User: The target is a DUF5615 family PIN-like protein from Chromatiaceae.

Target sequence: MKLLLDMNLSPVWVSLLGTAGWETVHWSAVGDASTSDLHIMGWAKEHGYCVVTNDLDFSAILAATRADGPSVIQIRGQDLAPDSLGQTLITVLRNHADALTDGAILTLDLRTARVRRLPLR

Starting minibinder: HSEEERRARQELIDFALENLRESPFMDRALLRRYERRIRATPDVYERQEIMREFALEIEELKRRRRQ

Every structure and effect on binding discussed here is computed rather than measured. What does Asn19Met/Ile38Leu/Gln48Tyr do to the binder?

Model: Predicted binding is weaker, so the starting design remains the current lead. There, binder Asn19 hydrogen-bonds to target Gln74, and binder Gln48 to the backbone of target Ala63 and Thr65, while binder Ile38 makes no steady contact. Losing those bonds may matter, but the variant cannot be placed reliably.

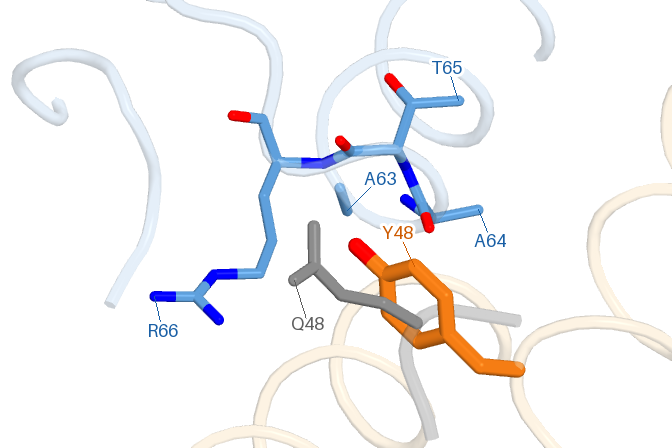
Gln48Tyr near target Ala63 and Thr65, with the old side chain gray, the new one orange and target residues blue. Dashes in these pictures mark polar contacts in a single prediction; the text goes by what most predictions agree on, which may be fewer bonds.

User: What about Gln48Tyr/Arg52Lys?

Model: The modelled interaction gets weaker. Both mutations lie in helix 3, replacing the hydrogen-bonding glutamine and an arginine that only grazes target Ala64. The new contacts are uncertain.

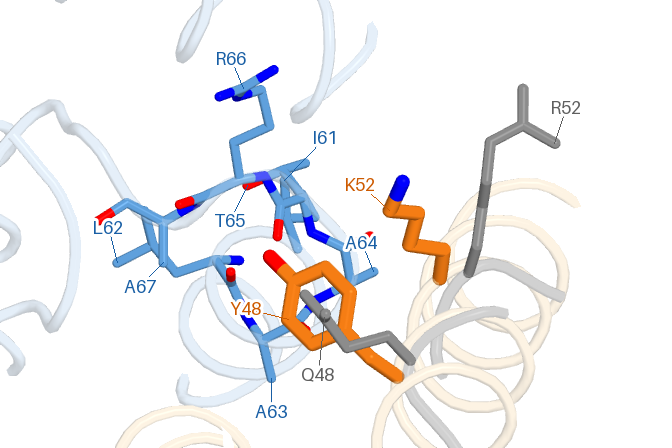
Gln48Tyr/Arg52Lys overlaid on the earlier pose, near target Ala63, Ala64 and Thr65.

User: And Leu12Phe/Ile13Lys?

Model: The predicted effect is negative. In helix 1, Leu12 rests against target Ala63 and Leu118, while binder Ile13 hardly reaches the target. An aromatic ring may crowd this nonpolar patch, though no dependable pose shows it.

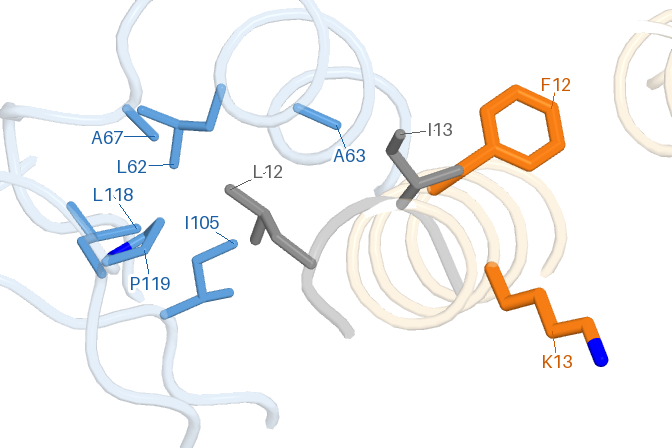
Leu12Phe/Ile13Lys overlaid on the earlier pose, near target Ala63 and Leu118.

User: How does Ala8Glu/Ile13Val/Leu20Gln fare?

Model: It is less likely to bind, by the model. Binder Ala8 originally meets target Pro119, and binder Leu20 lies against target Asp57. Polar replacements may disturb that packing, but their placement is unresolved.

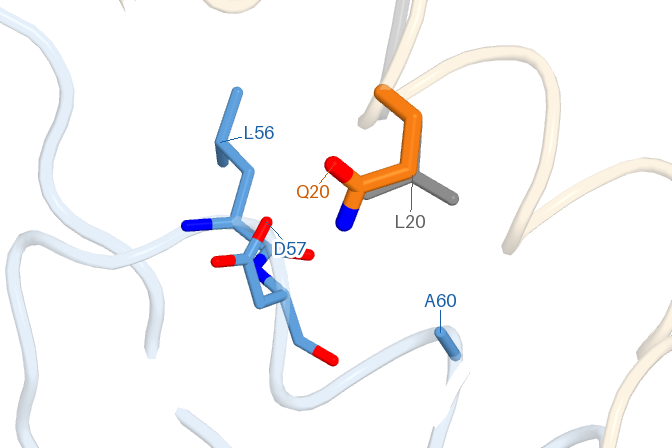
Leu20Gln overlaid on the earlier pose, near target Leu56, Asp57 and Ala60.

User: What happens with Glu5Val/Leu12Ile?

Model: This pair is predicted to weaken binding. Binder Glu5 only brushes target Leu120. At binder position 12, isoleucine branches closer to the backbone than leucine and might fit less well, although the new geometry is uncertain.

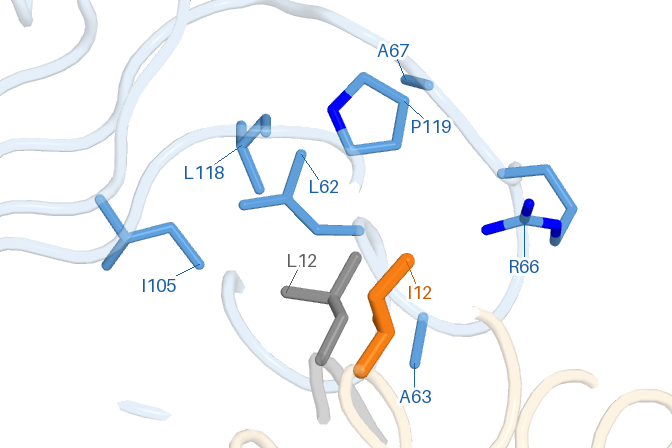
Leu12Ile near target Ala63, Leu118 and Pro119.

User: And Asn19Leu/Met51Phe?

Model: Predicted binding is weaker. Leucine cannot reproduce the hydrogen bond to target Gln74, and a rigid ring may suit target Ala60, Ala63 and Ala64 less than the binder's flexible Met51. No clear pose separates these possibilities.

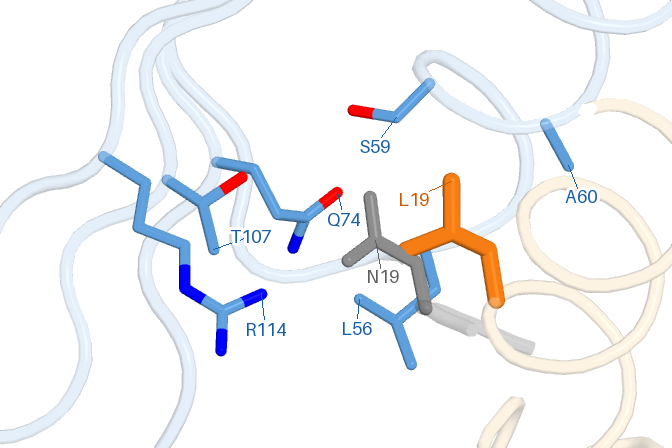
Asn19Leu near target Leu56 and Gln74.

User: What does Phe15Asp/Ala29Glu/Lys62Arg do?

Model: Its predicted effect is negative, leaving the starting design in front. Binder Phe15 lies against target Ile105 and Arg116, binder Lys62 pairs with target Asp37, Asp55 and Asp57, and binder Ala29 has no steady partner. Arginine keeps the positive charge, so the lost ring is a plausible cause, without a reliable structure to support it.

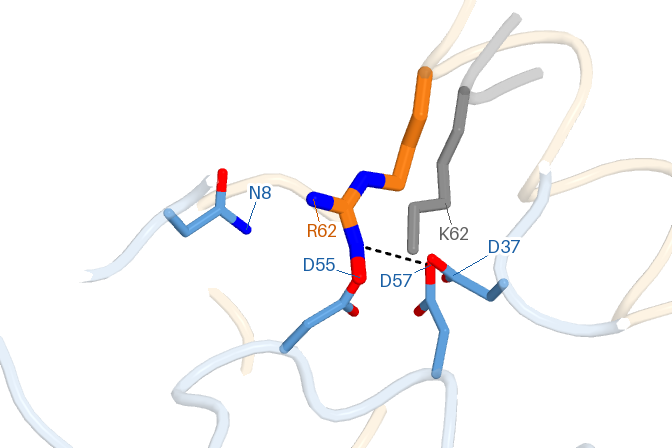
Lys62Arg near target Asp37, Asp55 and Asp57.

User: How about Phe25Ser/Gln48Tyr?

Model: The modelled interaction gets stronger, and this variant becomes the current lead. In the binder's loop, Phe25 has no steady contact, whereas Ser25 hydrogen-bonds to target Asp57, a natural partner for a hydroxyl. Binder Tyr48 trades glutamine's bonds for one to the backbone of target Ala64, and lies against Ala64 and Thr65.

The pose also shifts: binder Ser23 gains a hydrogen bond to target Asp57, while binder Glu18 loses its salt bridge to target Arg114. Since Gln48Tyr also appears in losing variants, the serine or the combination may be responsible, but neither mutation is tested alone.

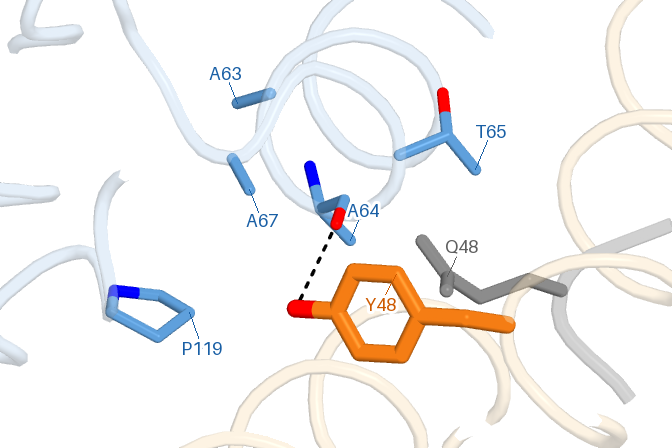
Gln48Tyr near target Ala63, Ala64 and Thr65.

User: From that lead, what does Leu12Asn/Ala55Gly do?

Model: It is predicted to weaken binding. Binder Leu12 now touches target Ala64, Arg116, Leu118 and Pro119, and binder Ala55 meets target Ile61. The variant's pose is uncertain, but both mutations remove nonpolar surface, and glycine may loosen helix 3.

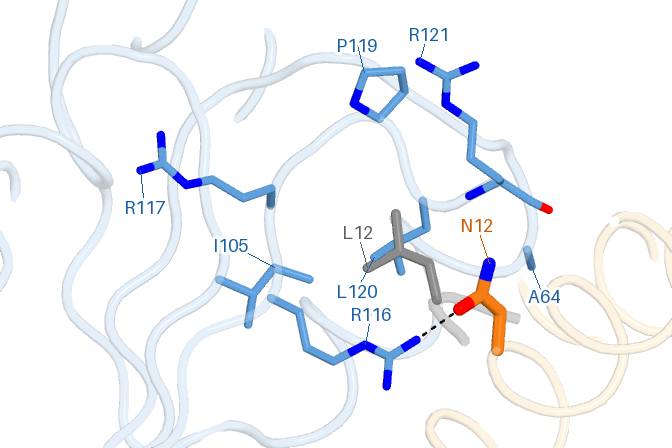
Leu12Asn near target Ala64, Arg116 and Pro119.

User: And Arg9Lys/Phe15Asn/Ala16Phe?

Model: Predicted binding is much weaker. Binder Arg9 and Ala16 only skim the target, whereas binder Phe15 covers target Ile105 and Arg116. Removing that ring and adding bulk next door could spoil the seating of helix 1, though the new contacts are unknown.

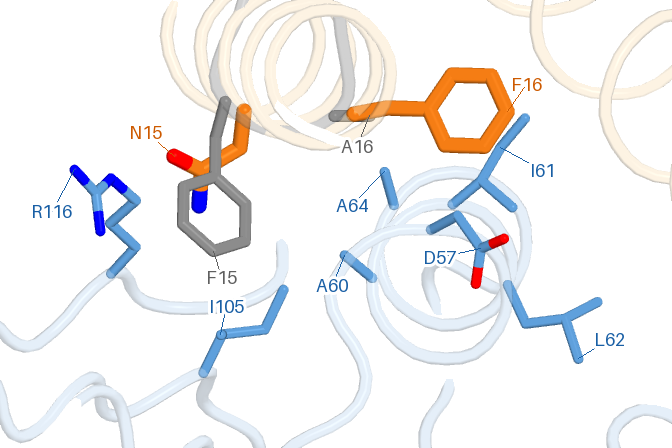
Phe15Asn/Ala16Phe overlaid on the earlier pose, near target Ala60, Ile105 and Arg116.

User: What about Asn19Leu/Ser25His/Glu59Val?

Model: The modelled interaction gets far weaker. The mutations replace the asparagine against target Leu56 and Ala60, a serine bonded to target Asp57, and a glutamate bonded to the backbone of target Leu38. Lost hydrogen bonds may contribute, but no trustworthy arrangement emerges.

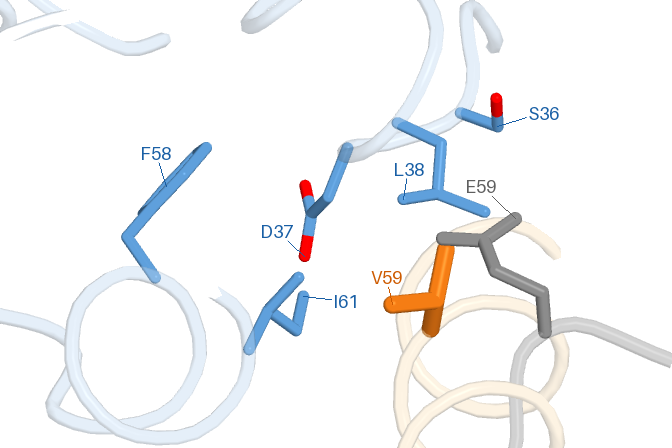
Glu59Val near target Ser36, Leu38 and Phe58.

User: How does Arg9Ile/Asn19Met/Lys62Arg fare?

Model: Predicted binding is much stronger, and all three mutations join the current lead. Binder Met19 keeps asparagine's contact with target Leu56 and reaches target Gln74 and Arg76 instead of Ala60, plausibly through its longer, flexible chain. Binder Arg62 retains the salt bridges to target Asp37 and Asp57 and adds Asp55; its broad charged group suits such an acidic cluster. Binder Ile9, like the arginine before it, hardly touches the target.

Elsewhere, binder Phe15 gains target Ser59 and Ala63, and binder Glu18 pairs with target Arg76, while binder Leu12 loses target Leu118. No single mutation earns the credit, and Asn19Met and Lys62Arg each also occur in a losing combination.

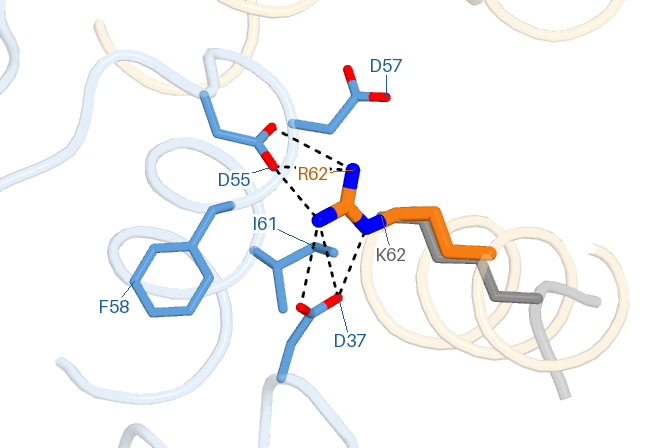
Lys62Arg near target Asp37, Asp55 and Asp57.

User: On that lead, what does Met19Asn/Tyr48Gln/Glu59Arg do?

Model: The predicted effect is strongly negative. In a shifted pose, binder Asn19 hydrogen-bonds to target Ser59, Gln74 and Arg76 but leaves Leu56. Binder Gln48 keeps a backbone bond to target Ala63, losing the one to Ala64 and the contact with Ala67. Binder Arg59 replaces a like-charge approach to target Asp37 with salt bridges to Asp37 and Asp57. These polar gains look favorable, so the contacts do not readily explain the drop, though reduced packing may contribute.

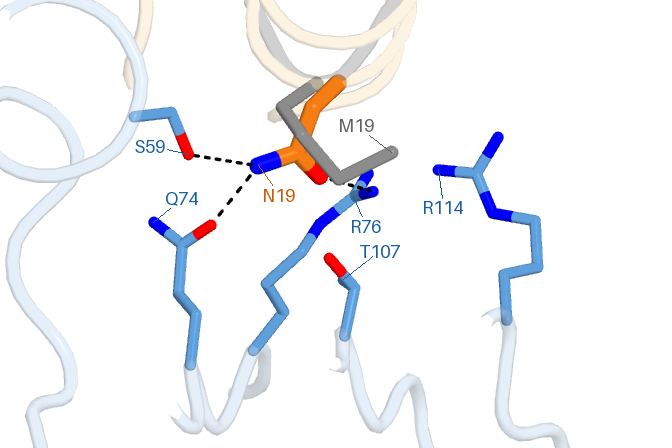
Met19Asn near target Ser59, Gln74 and Arg76, with the old binder overlaid on the new pose.

User: And Phe15Val/Ser23Asn?

Model: This variant is far less likely to bind, by the model. Valine is probably too small to span target Ser59, Ala63, Ile105 and Arg116 as the ring does, and asparagine may not preserve serine's bond to target Asp57. Neither can be positioned with confidence.

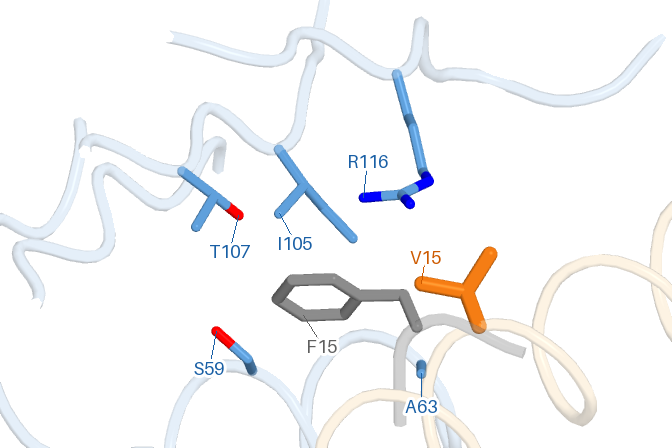
Phe15Val near target Ser59, Ala63, Ile105 and Arg116.

User: What happens with Ile9Phe/Phe15Ala/Ala16Ile?

Model: The modelled interaction gets much weaker. Binder position 9 is peripheral, but alanine strips the ring from position 15, and isoleucine adds bulk where binder Ala16 meets target Ala60. A gap beside a clash is conceivable, though the pose is unresolved.

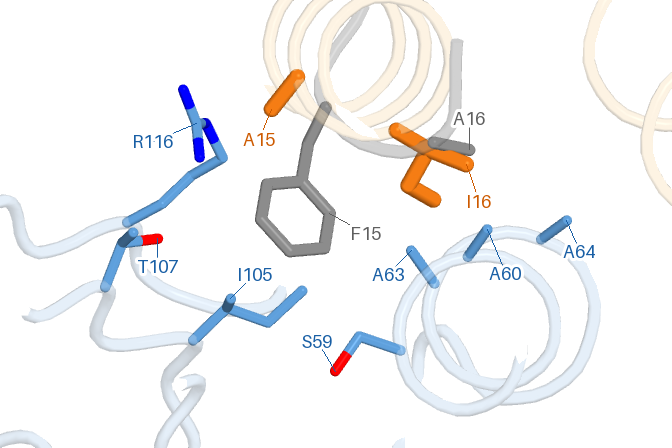
Phe15Ala/Ala16Ile overlaid on the earlier pose, near target Ala60, Ile105 and Arg116.

User: How about Phe15Asp/Glu22Asn?

Model: It is predicted to weaken binding greatly. A charge replaces the ring beside nonpolar target Ile105, and neutral asparagine cannot keep glutamate's salt bridge to target Arg76. Either could matter, and the model offers no firm placement.

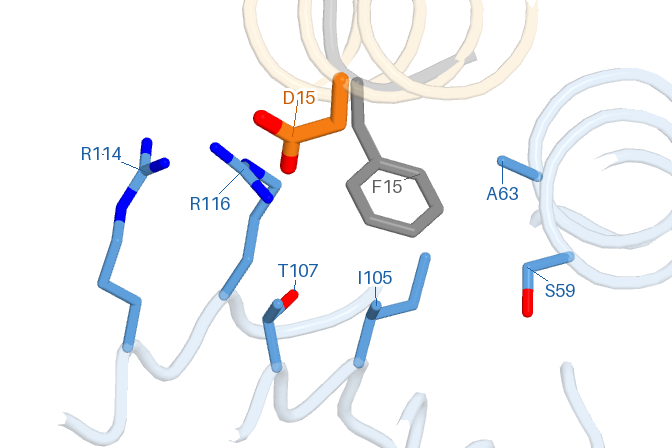
Phe15Asp overlaid on the earlier pose, near target Ile105 and Arg116.

User: And Leu12Val/Glu22Ala/Ala55Leu?

Model: Predicted binding is far weaker. Valine shortens the side chain touching target Ala67 and Pro119, alanine removes a charge paired with target Arg76, and leucine may crowd target Ile61. Without a settled pose, the cause stays open.

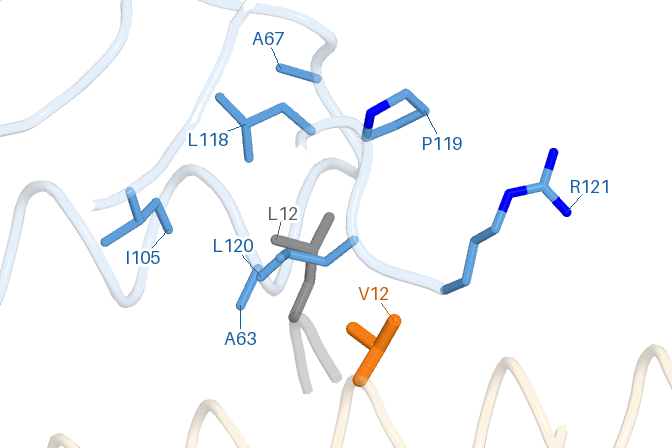
Leu12Val near target Ala67 and Pro119.

User: What does Glu11Val/Glu59Thr do?

Model: The predicted effect is sharply negative, so the current lead stands. Binder Glu11 only grazes target Arg116, while binder Glu59 lies against target Asp37, Leu38 and Ile61 despite the nearby like charge. Shorter, branched residues might lose reach or destabilize the helices, but their contacts are uncertain.

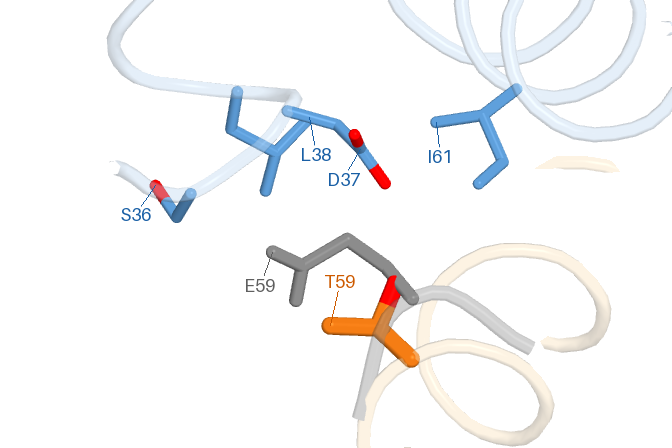
Glu59Thr overlaid on the earlier pose, near target Asp37, Leu38 and Ile61.

User: Which design comes out best, and what does this target want?

Model: The best carries Arg9Ile/Asn19Met/Phe25Ser/Gln48Tyr/Lys62Arg, with a confidently modelled interface and much stronger predicted binding than the start.

Final sequence: HSEEERRAIQELIDFALEMLRESPSMDRALLRRYERRIRATPDVYERYEIMREFALEIEELRRRRRQ

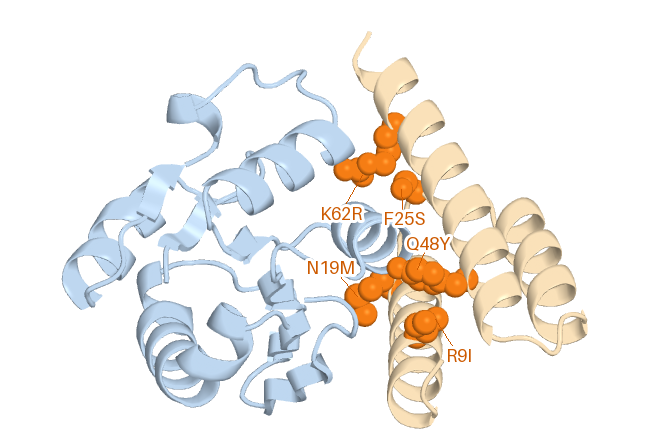
The final complex, with the target pale blue, the binder pale orange and side chains that differ from the start as orange spheres.

Because the mutations come in groups, preferences at single positions are inferences. On binder helix 1, the predictions favor leucine at 12 against target Pro119, an aromatic ring at 15 over target Ile105 and Arg116, and flexible methionine at 19 beside target Leu56. Glutamates at 18 and 22 complement target Arg76, with the former also reaching Arg114.

In the binder's loop, they favor small hydrogen-bond donors at 23 and 25 for target Asp57. On helix 3, they favor tyrosine at 48 against target Ala63 and Ala64, glutamate at 59 along target Leu38, and arginine at 62 for target Asp37, Asp55 and Asp57.

The predictions disfavor combinations that replace binder Leu12, Phe15 or Glu59, neutralize Glu22, or put bulky side chains at Ala16 or Ala55. They also caution against giving up close packing simply to add polar contacts.